Shaping a nanobody against a phosphopantetheine-binding protein

Our target is a phosphopantetheine-binding protein from Actinomycetes, or possibly a single domain of one. The site we are looking at is built from helices and the loops beside them, and the binder is a nanobody of 112 residues.

The target sequence is: MSVEELARLVAGVWAELLGVEVGVDDDFYGLGGHSLIAVRTAARLRAELGLRVPVRVIMENPTPNALAALLADAVASAAR

The starting nanobody is: EVQLVESGGGLVQAGGSLRLSCVASGILVRDEDLAWYRQPPGNERDWVATIWHRHTFYADSVKGRFTVSRDNAKNTLYLQMNSLEPEDTATYYCWDDDEEIWGQGTLVTVSS

Predicted complex (target, then binder):
């Protein structure tokens, strides 16, 4: 998946969990995000991508675009 | 059995440097999501640094001073701590996020 596709996936996951529209540059914390939402995000990413993502990584990269860049790199490294 | 064993703690003066080691057994450090935490005296355990794939992440209080790294040949996680401050005084723990296991800890005391 491209970074753009991954950013839309993350934004969609957060929109569902937070109950609001989420743009790809919206800050997770500014939308009401917290560690429980990050735990649920990690579970969804594991299910959708087969990728283990520590909750701390999600919390340190709190926009869909920032997190998607890391996810794309992780998926690409695994494919090698 | 997975084990993490921290070492390298000690007494150091403010402004000094110290390198902590976390030697792993039962897992390969190259394959794991690993972190350092610290517990200041009388306080809760705080996140310090995480290594995930080729990326590293740091708490704001240690950015630019601490560096986390792996040595896959020695199956060891390191924390290089520079410009140490008295506020860095804590027991430092290695954490394996995948196995959900802690090491026993190594004490760092930074004197003024």
């Amino acid at each position: 998946m491209s970074v753009e596709e991954l950013a839309r996936l993350v934004a969609g996951v957060w929109a569902e969990l937070l109950g609001v529209e989420v743009g790809v540059d919206d800050d997770f914390y500014g939308l009401g995000g917290h560690s429980l939402i990050a735990v649920r995000t990690a579970a969804r990413l594991r299910a959708e991508l087969g990728l283990r993502v520590p909750v701390r990584v999600i919390m340190e990269n709190p926009t869909p675009n920032a997190l998607a860049a890391l996810l794309a790199d992780a998926v690409a490294s695994a494919a090698r | 059995e997975v084990q993490l064993v921290e070492s390298g703690g000690g007494l150091v003066q403010a402004g000094g440097s110290l390198r902590l080691s976390c030697v792993a057994s039962g897992i390969l450090v190259r394959d794991e999501d690993l972190a350092w935490y610290r517990q200041p005296p009388g306080n809760e355990r705080d996140w310090v640094a995480t290594i995930w794939h080729r990326h590293t992440f740091y708490a704001d209080s240690v950015k630019g001073r601490f560096t986390v790294s792996r040595d896959n040949a020695k199956n060891t996680l390191y924390l290089q701590m520079n410009s140490l401050e008295p506020e860095d005084t804590a027991t430092y723990y290695c954490w394996d996020d995948d196995e959900e296991i802690w090491g026993q800890g190594t004490l760092v005391t930074v004197s003024s």

Residues are numbered sequentially along each chain, with no antibody numbering scheme. On the target, helices contribute R56, V57, E60, L70, D73, A74 and S77, while loops contribute L51, R52, V53, P54 and N61. The nanobody meets them with CDR2, with D33 of CDR1, with D97 and D98 of CDR3, and with framework residue W47, which rests against target R56 and E60.

All the structures and binding effects here come from computation, and none has been measured. Every replacement is in the nanobody, and each mutant is compared with the template, meaning the best design so far.

We begin in CDR2 with W52->K/R54->E. The tryptophan lies against target L51, V53, P54, V57, L70 and A74 and hydrogen bonds to the backbone of target R52, while the arginine forms a salt bridge with target D73. The pair is predicted to be strongly deleterious. The mutant has no reliable docked position, so we can only infer the cause: lysine brings a charge to a hydrophobic patch, and glutamate faces an acid.

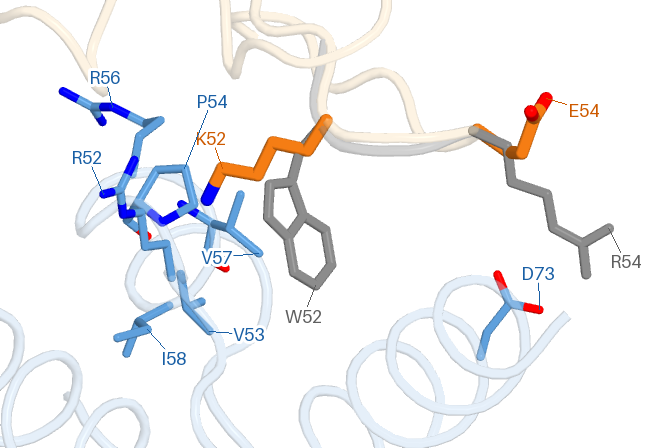
W52->K/R54->E laid onto the template's pose near target P54, V57 and D73, with old side chains in gray, new ones in orange and target residues in blue. In every panel, a dashed line is a polar contact in that particular model; the discussion ignores those that don't recur across predictions.

Now take W52->F/H53->R/R54->S, which changes the same tryptophan and arginine plus the histidine between them, a neighbor of target A74. This is computed to be unfavorable. The phenylalanine reaches target P54, V57 and A74, the new arginine stays on A74, and the serine only grazes D73. Thinner contact along the loop may be the cost, though we cannot assign it to one replacement.

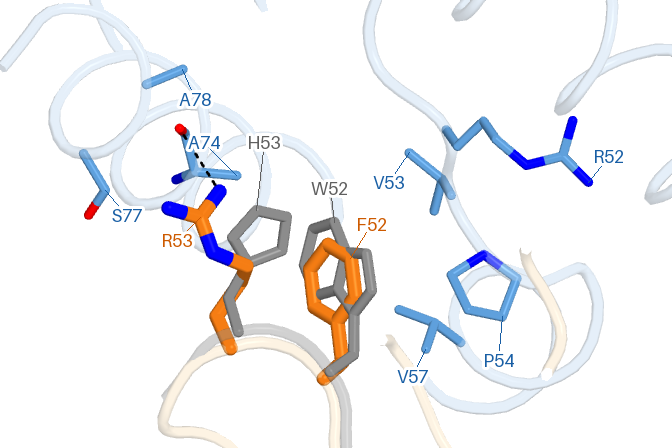
W52->F and H53->R with target P54, V57, A74 and S77.

In W52->F/F57->M/D98->E, the tryptophan changes along with a CDR2 phenylalanine that sits on target V57 and L70, and a CDR3 aspartate that pairs with target R52. The combination is predicted to be beneficial, and it becomes the template. Nanobody F52 covers target V53, P54, V57, L70 and A74, M57 touches V57, E60 and L70, and E98 leans on R52 without a salt bridge. Perhaps a smaller ring and a flexible methionine fit the patch well together, but the credit belongs to the whole set.

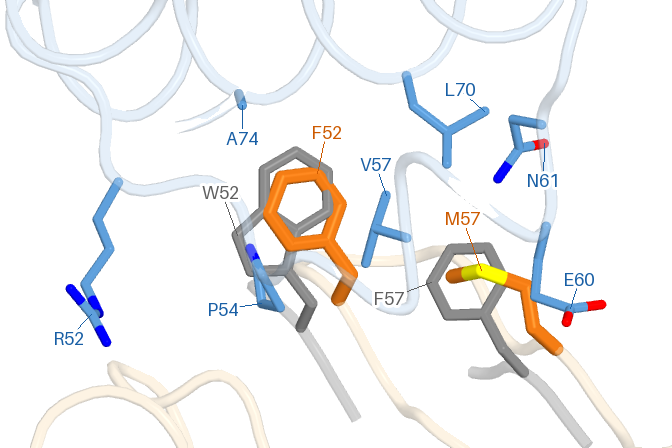
W52->F and F57->M among target P54, V57, E60, L70 and A74.

Moving to CDR3, we have D97->W/E98->D, where the old residues touch target P54 and R52 respectively. Here the change is computed to be highly unfavorable. The tryptophan contacts target P54 and R56, the shorter D98 hardly reaches R52, and nanobody R54 picks up packing against target D73. One plausible reading is that an acid at 97 suits this arginine-flanked part of the target better than a large ring does.

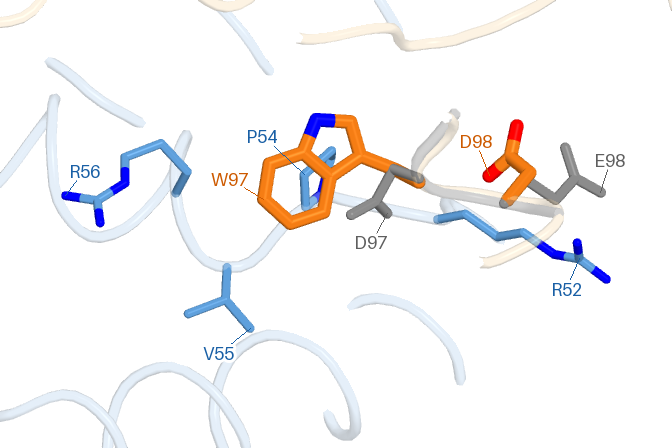
D97->W/E98->D beside target R52, P54 and R56.

What about R54->S/E98->Q? The arginine holds the salt bridge to target D73, and the glutamate lies against target R52. The effect is predicted to be neutral, so we keep the template. Serine hydrogen bonds to D73, with a backbone hydrogen bond as well, and glutamine still rests on R52. It seems that hydrogen bonds can stand in for the salt bridge in this setting, and that position 98 need not be acidic.

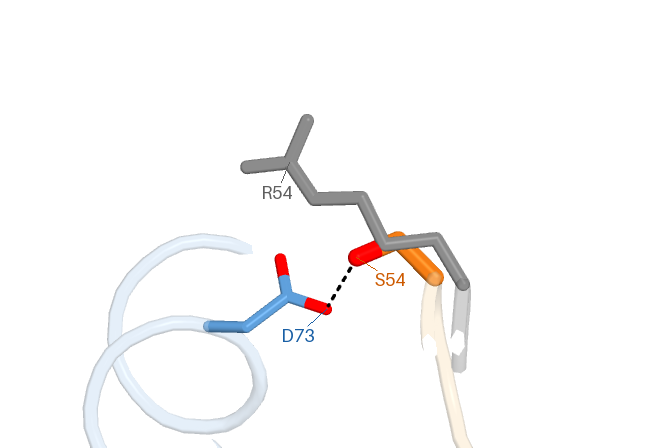
R54->S next to target D73.

F52->D/E98->D puts aspartate in place of both the ring on the hydrophobic patch and the glutamate beside target R52. This mutant is predicted to be severely deleterious, and the model cannot place it with confidence. The likelier culprit is position 52, because burying a carboxylate means stripping away its water with little in return.

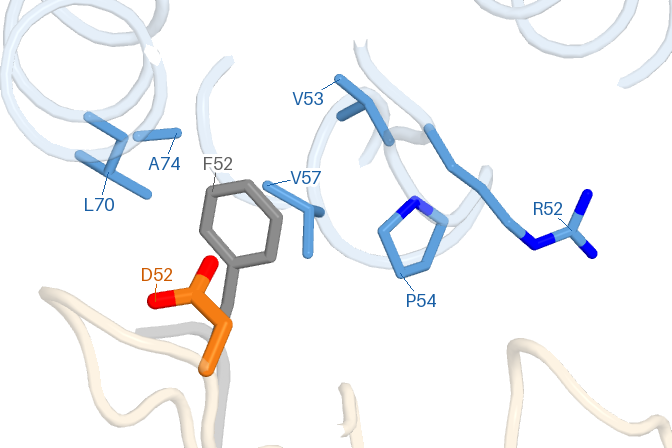
F52->D superimposed on the template's pose, with target V53, P54, V57, L70 and A74.

Next is T50->Y/F52->M. The CDR2 threonine only brushes target R56 and V57, next to where the phenylalanine covers the patch. The result is computed to be very unfavorable, again without a dependable binding geometry. Methionine is hydrophobic but lacks a flat face, and tyrosine may be too large for position 50; either could be responsible.

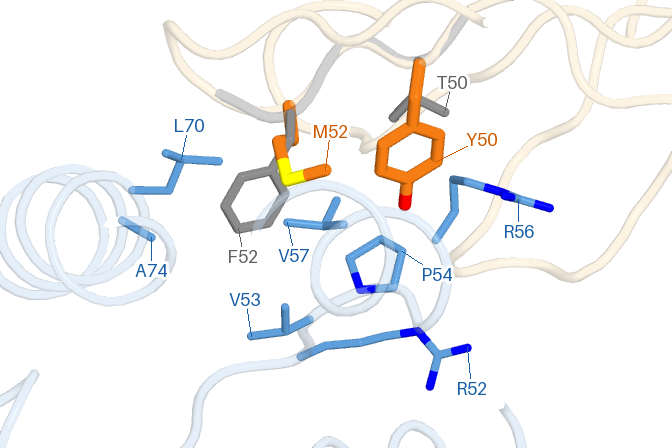
T50->Y/F52->M overlaid on the template's pose near target P54, R56, V57 and L70.

H53->Y/D97->S/E98->Y changes the nanobody residues that touch target A74, P54 and R52, in that order. Together they are predicted to be strongly deleterious. Yet those contacts all persist, Y53 also reaches target S77, and nanobody R54 adds packing on target D73. The contacts do not explain the loss, although removing both acids near target R52 might.

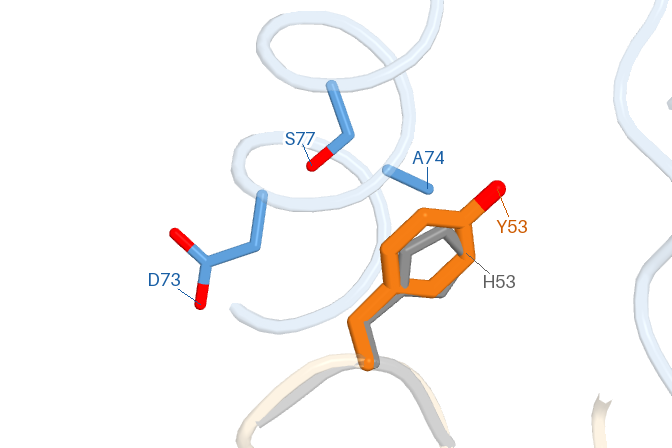
H53->Y with target D73, A74 and S77.

Consider F52->Y/D97->Y, at two positions that both contact target P54, the first as part of the wider hydrophobic patch. The pair is computed to be highly unfavorable, and no convincing complex emerges. The added hydroxyl at 52 may be awkward to bury, and position 97 once more trades its acid for bulk.

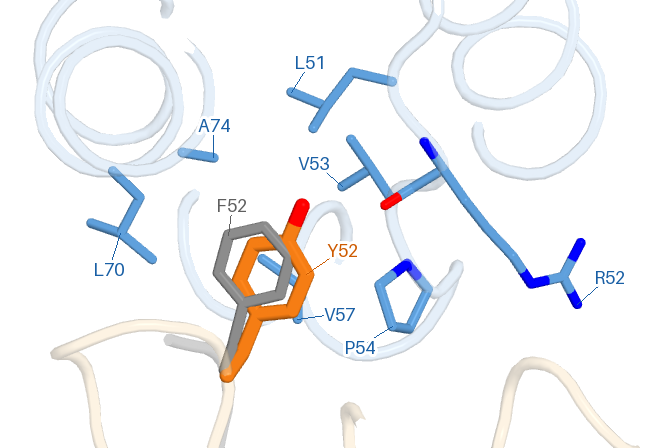
F52->Y laid onto the template's pose among target V53, P54, V57, L70 and A74.

With D33->E/E98->D, we lengthen the CDR1 acid on target P54 and shorten the CDR3 acid on target R52. The exchange is predicted to be deleterious. E33 still touches P54, and D98 even forms a salt bridge with R52. The contacts give no clear reason, and they remind us that an extra salt bridge does not guarantee a better prediction.

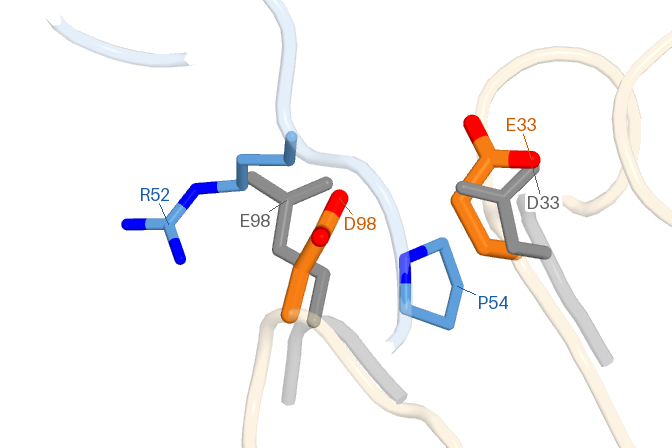
D33->E/E98->D beside target R52 and P54.

D33->E/E98->I alters the same neighbors of target P54 and R52, this time with a hydrophobic residue at 98. It too is computed to be unfavorable, with both contacts retained. Since these two mutants share E33, we may suspect that the longer acid fits less well, though it is never tested alone.

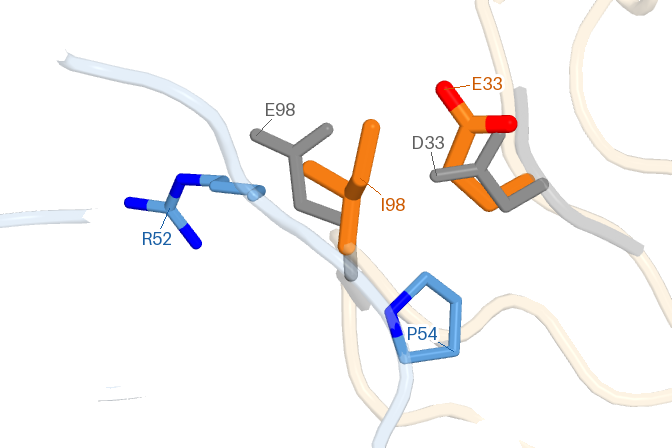
D33->E/E98->I with target R52 and P54.

Now we have D33->N/T50->W/Y58->I. The aspartate sits on target P54, the threonine skims R56 and V57, and the CDR2 tyrosine just reaches target E60. This set is predicted to be severely deleterious. N33 keeps P54 and hydrogen bonds to the backbone of target R52, W50 lies against target P54 and R56, and I58 makes no lasting contact. Nanobody M57 leaves target L70 for R56, which suggests that bulk at 50 disturbs the CDR2 packing.

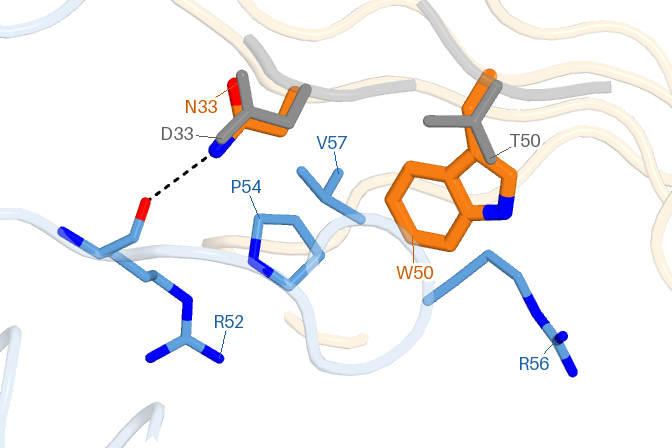
D33->N and T50->W near target R52, P54, R56 and V57.

In H55->S/E98->K, the CDR2 histidine touches target L70 and D73 and hydrogen bonds to the latter, while the glutamate rests on target R52. The pair is computed to be favorable, and we carry it forward as the template. S55 keeps the L70 contact, K98 lies along R52 despite the like charge, and nanobody H53 gains a hydrogen bond to target S77. A small residue at 55 may let the loop settle against the helix, but we cannot separate its effect from the lysine's.

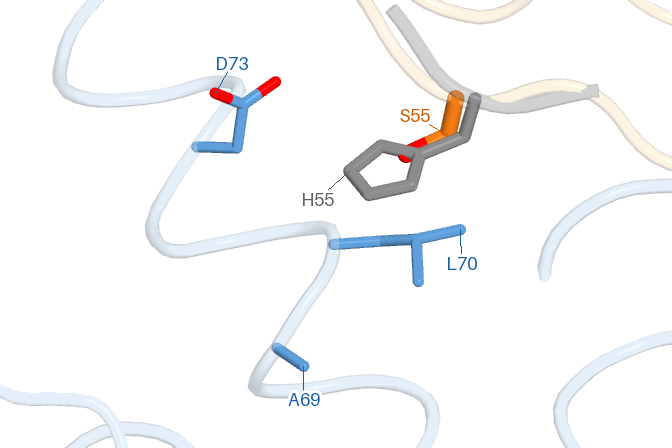
H55->S beside target A69, L70 and D73.

From this template comes F52->H/S55->T, changing the ring on the hydrophobic patch and the serine on target L70. These replacements are predicted to be strongly deleterious, leaving the nanobody's placement uncertain. Histidine is aromatic but may be too polar for the patch, and threonine's branch could crowd the loop.

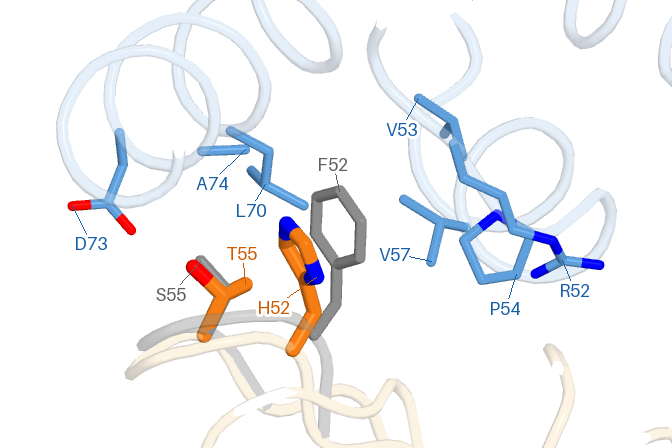
F52->H/S55->T overlaid on the template's pose, with target P54, V57, L70, D73 and A74.

R54->E/S55->L replaces the salt-bridge partner of target D73 and the serine against target L70. The outcome is computed to be very unfavorable. Leucine keeps L70, but the glutamate loses D73 and only skims target S77, and the hydrogen bond from nanobody H53 to S77 disappears. Repulsion between the acids is a likely contributor, perhaps with crowding at 55.

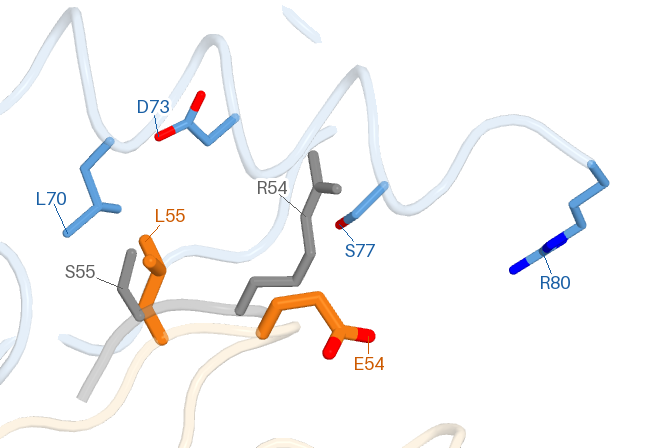
R54->E/S55->L near target L70, D73, S77 and R80.

Then there is R54->I/M57->Q/K98->Y, whose old residues contact target D73, V57 and R52 respectively. This mutant is predicted to be severely deleterious and yields no trustworthy docking. Chemically, the CDR2 replacements look mismatched: isoleucine offers an aspartate no polar partner, and glutamine brings an amide to a valine.

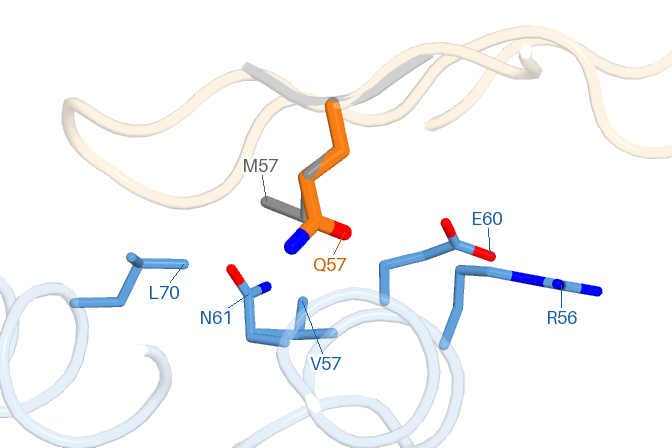
M57->Q superimposed on the template's pose near target V57, E60 and L70.

F52->W/R54->H restores the original ring on the hydrophobic patch and replaces the arginine paired with target D73. The combination is computed to be unfavorable. Tryptophan adds target L51, L71 and the hydrogen bond to the R52 backbone, H54 hydrogen bonds to D73, and nanobody D33 gains a salt bridge with target R52. Nanobody H53 still touches target S77 but loses its hydrogen bond. That loss or the missing D73 salt bridge may matter; broader contact is evidently not enough.

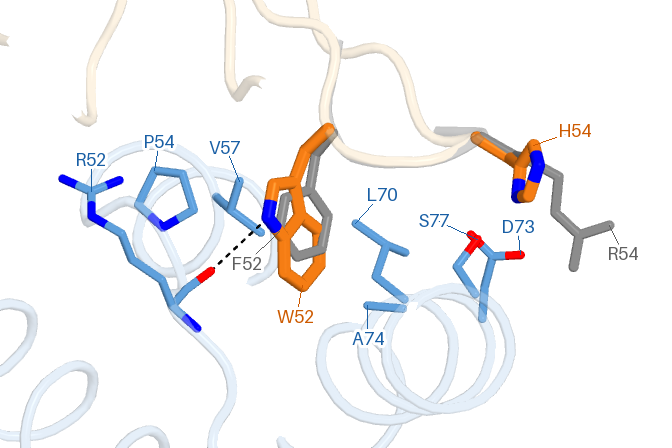
F52->W/R54->H with target R52, P54, V57, L70, D73 and S77.

F52->Y/S55->T adds a hydroxyl to the ring on the patch and a methyl to the serine, both of which touch target L70. These modest additions are predicted to be strongly deleterious. Tyrosine hydrogen bonds to the backbone of target R52 but loses L70, threonine keeps L70, and nanobody H53 no longer hydrogen bonds to target S77. We might infer that CDR2 has shifted out of a close fit.

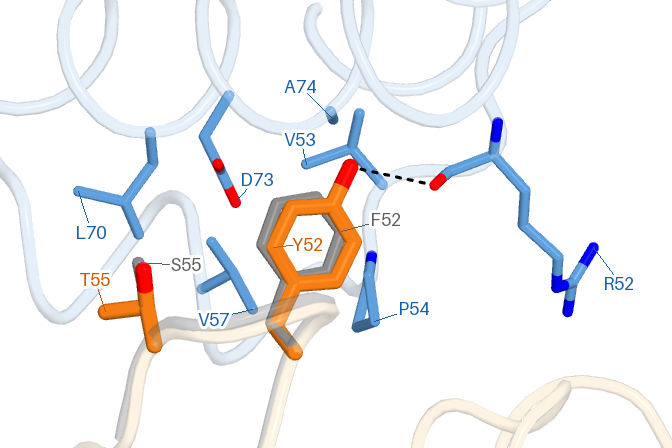
F52->Y/S55->T among target R52, P54, V57, L70 and A74.

The best design overall therefore carries W52->F/H55->S/F57->M/D98->K. It is predicted to be strongly beneficial relative to the start, and its interface is modelled with confidence.

Its sequence is: EVQLVESGGGLVQAGGSLRLSCVASGILVRDEDLAWYRQPPGNERDWVATIFHRSTMYADSVKGRFTVSRDNAKNTLYLQMNSLEPEDTATYYCWDDKEEIWGQGTLVTVSS

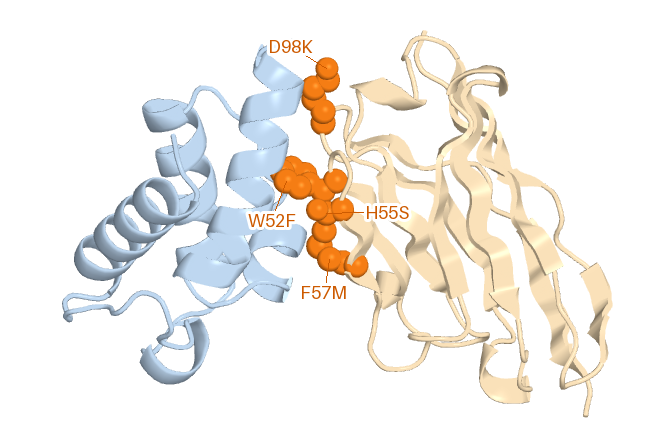
The whole final complex, with the target in pale blue, the nanobody in pale orange and the side chains that differ from the start as orange spheres.

So what does this target want? Bearing in mind that the replacements always come in groups, the predictions favor a nonpolar aromatic ring at nanobody position 52, preferably phenylalanine, over target V53, P54, V57, L70 and A74. Around it they favor methionine at 57 on target V57, a small serine at 55 on target L70, and histidine at 53 bonding to target S77. Position 54 appears to need a hydrogen-bond donor for target D73: arginine in the best design, with serine tolerated in one setting.

Toward the target's loop, the predictions favor aspartate at nanobody positions 33 and 97, both on target P54. In the final model, D97 also makes a salt bridge and a backbone hydrogen bond with target R52. Position 98 accepts long polar side chains of either charge or none, and framework W47 stays on target R56 and E60, though it is never varied. The predictions argue against charged or polar replacements at 52, large rings at 50 or 97, branched residues at 55, and an acid at 54 facing target D73.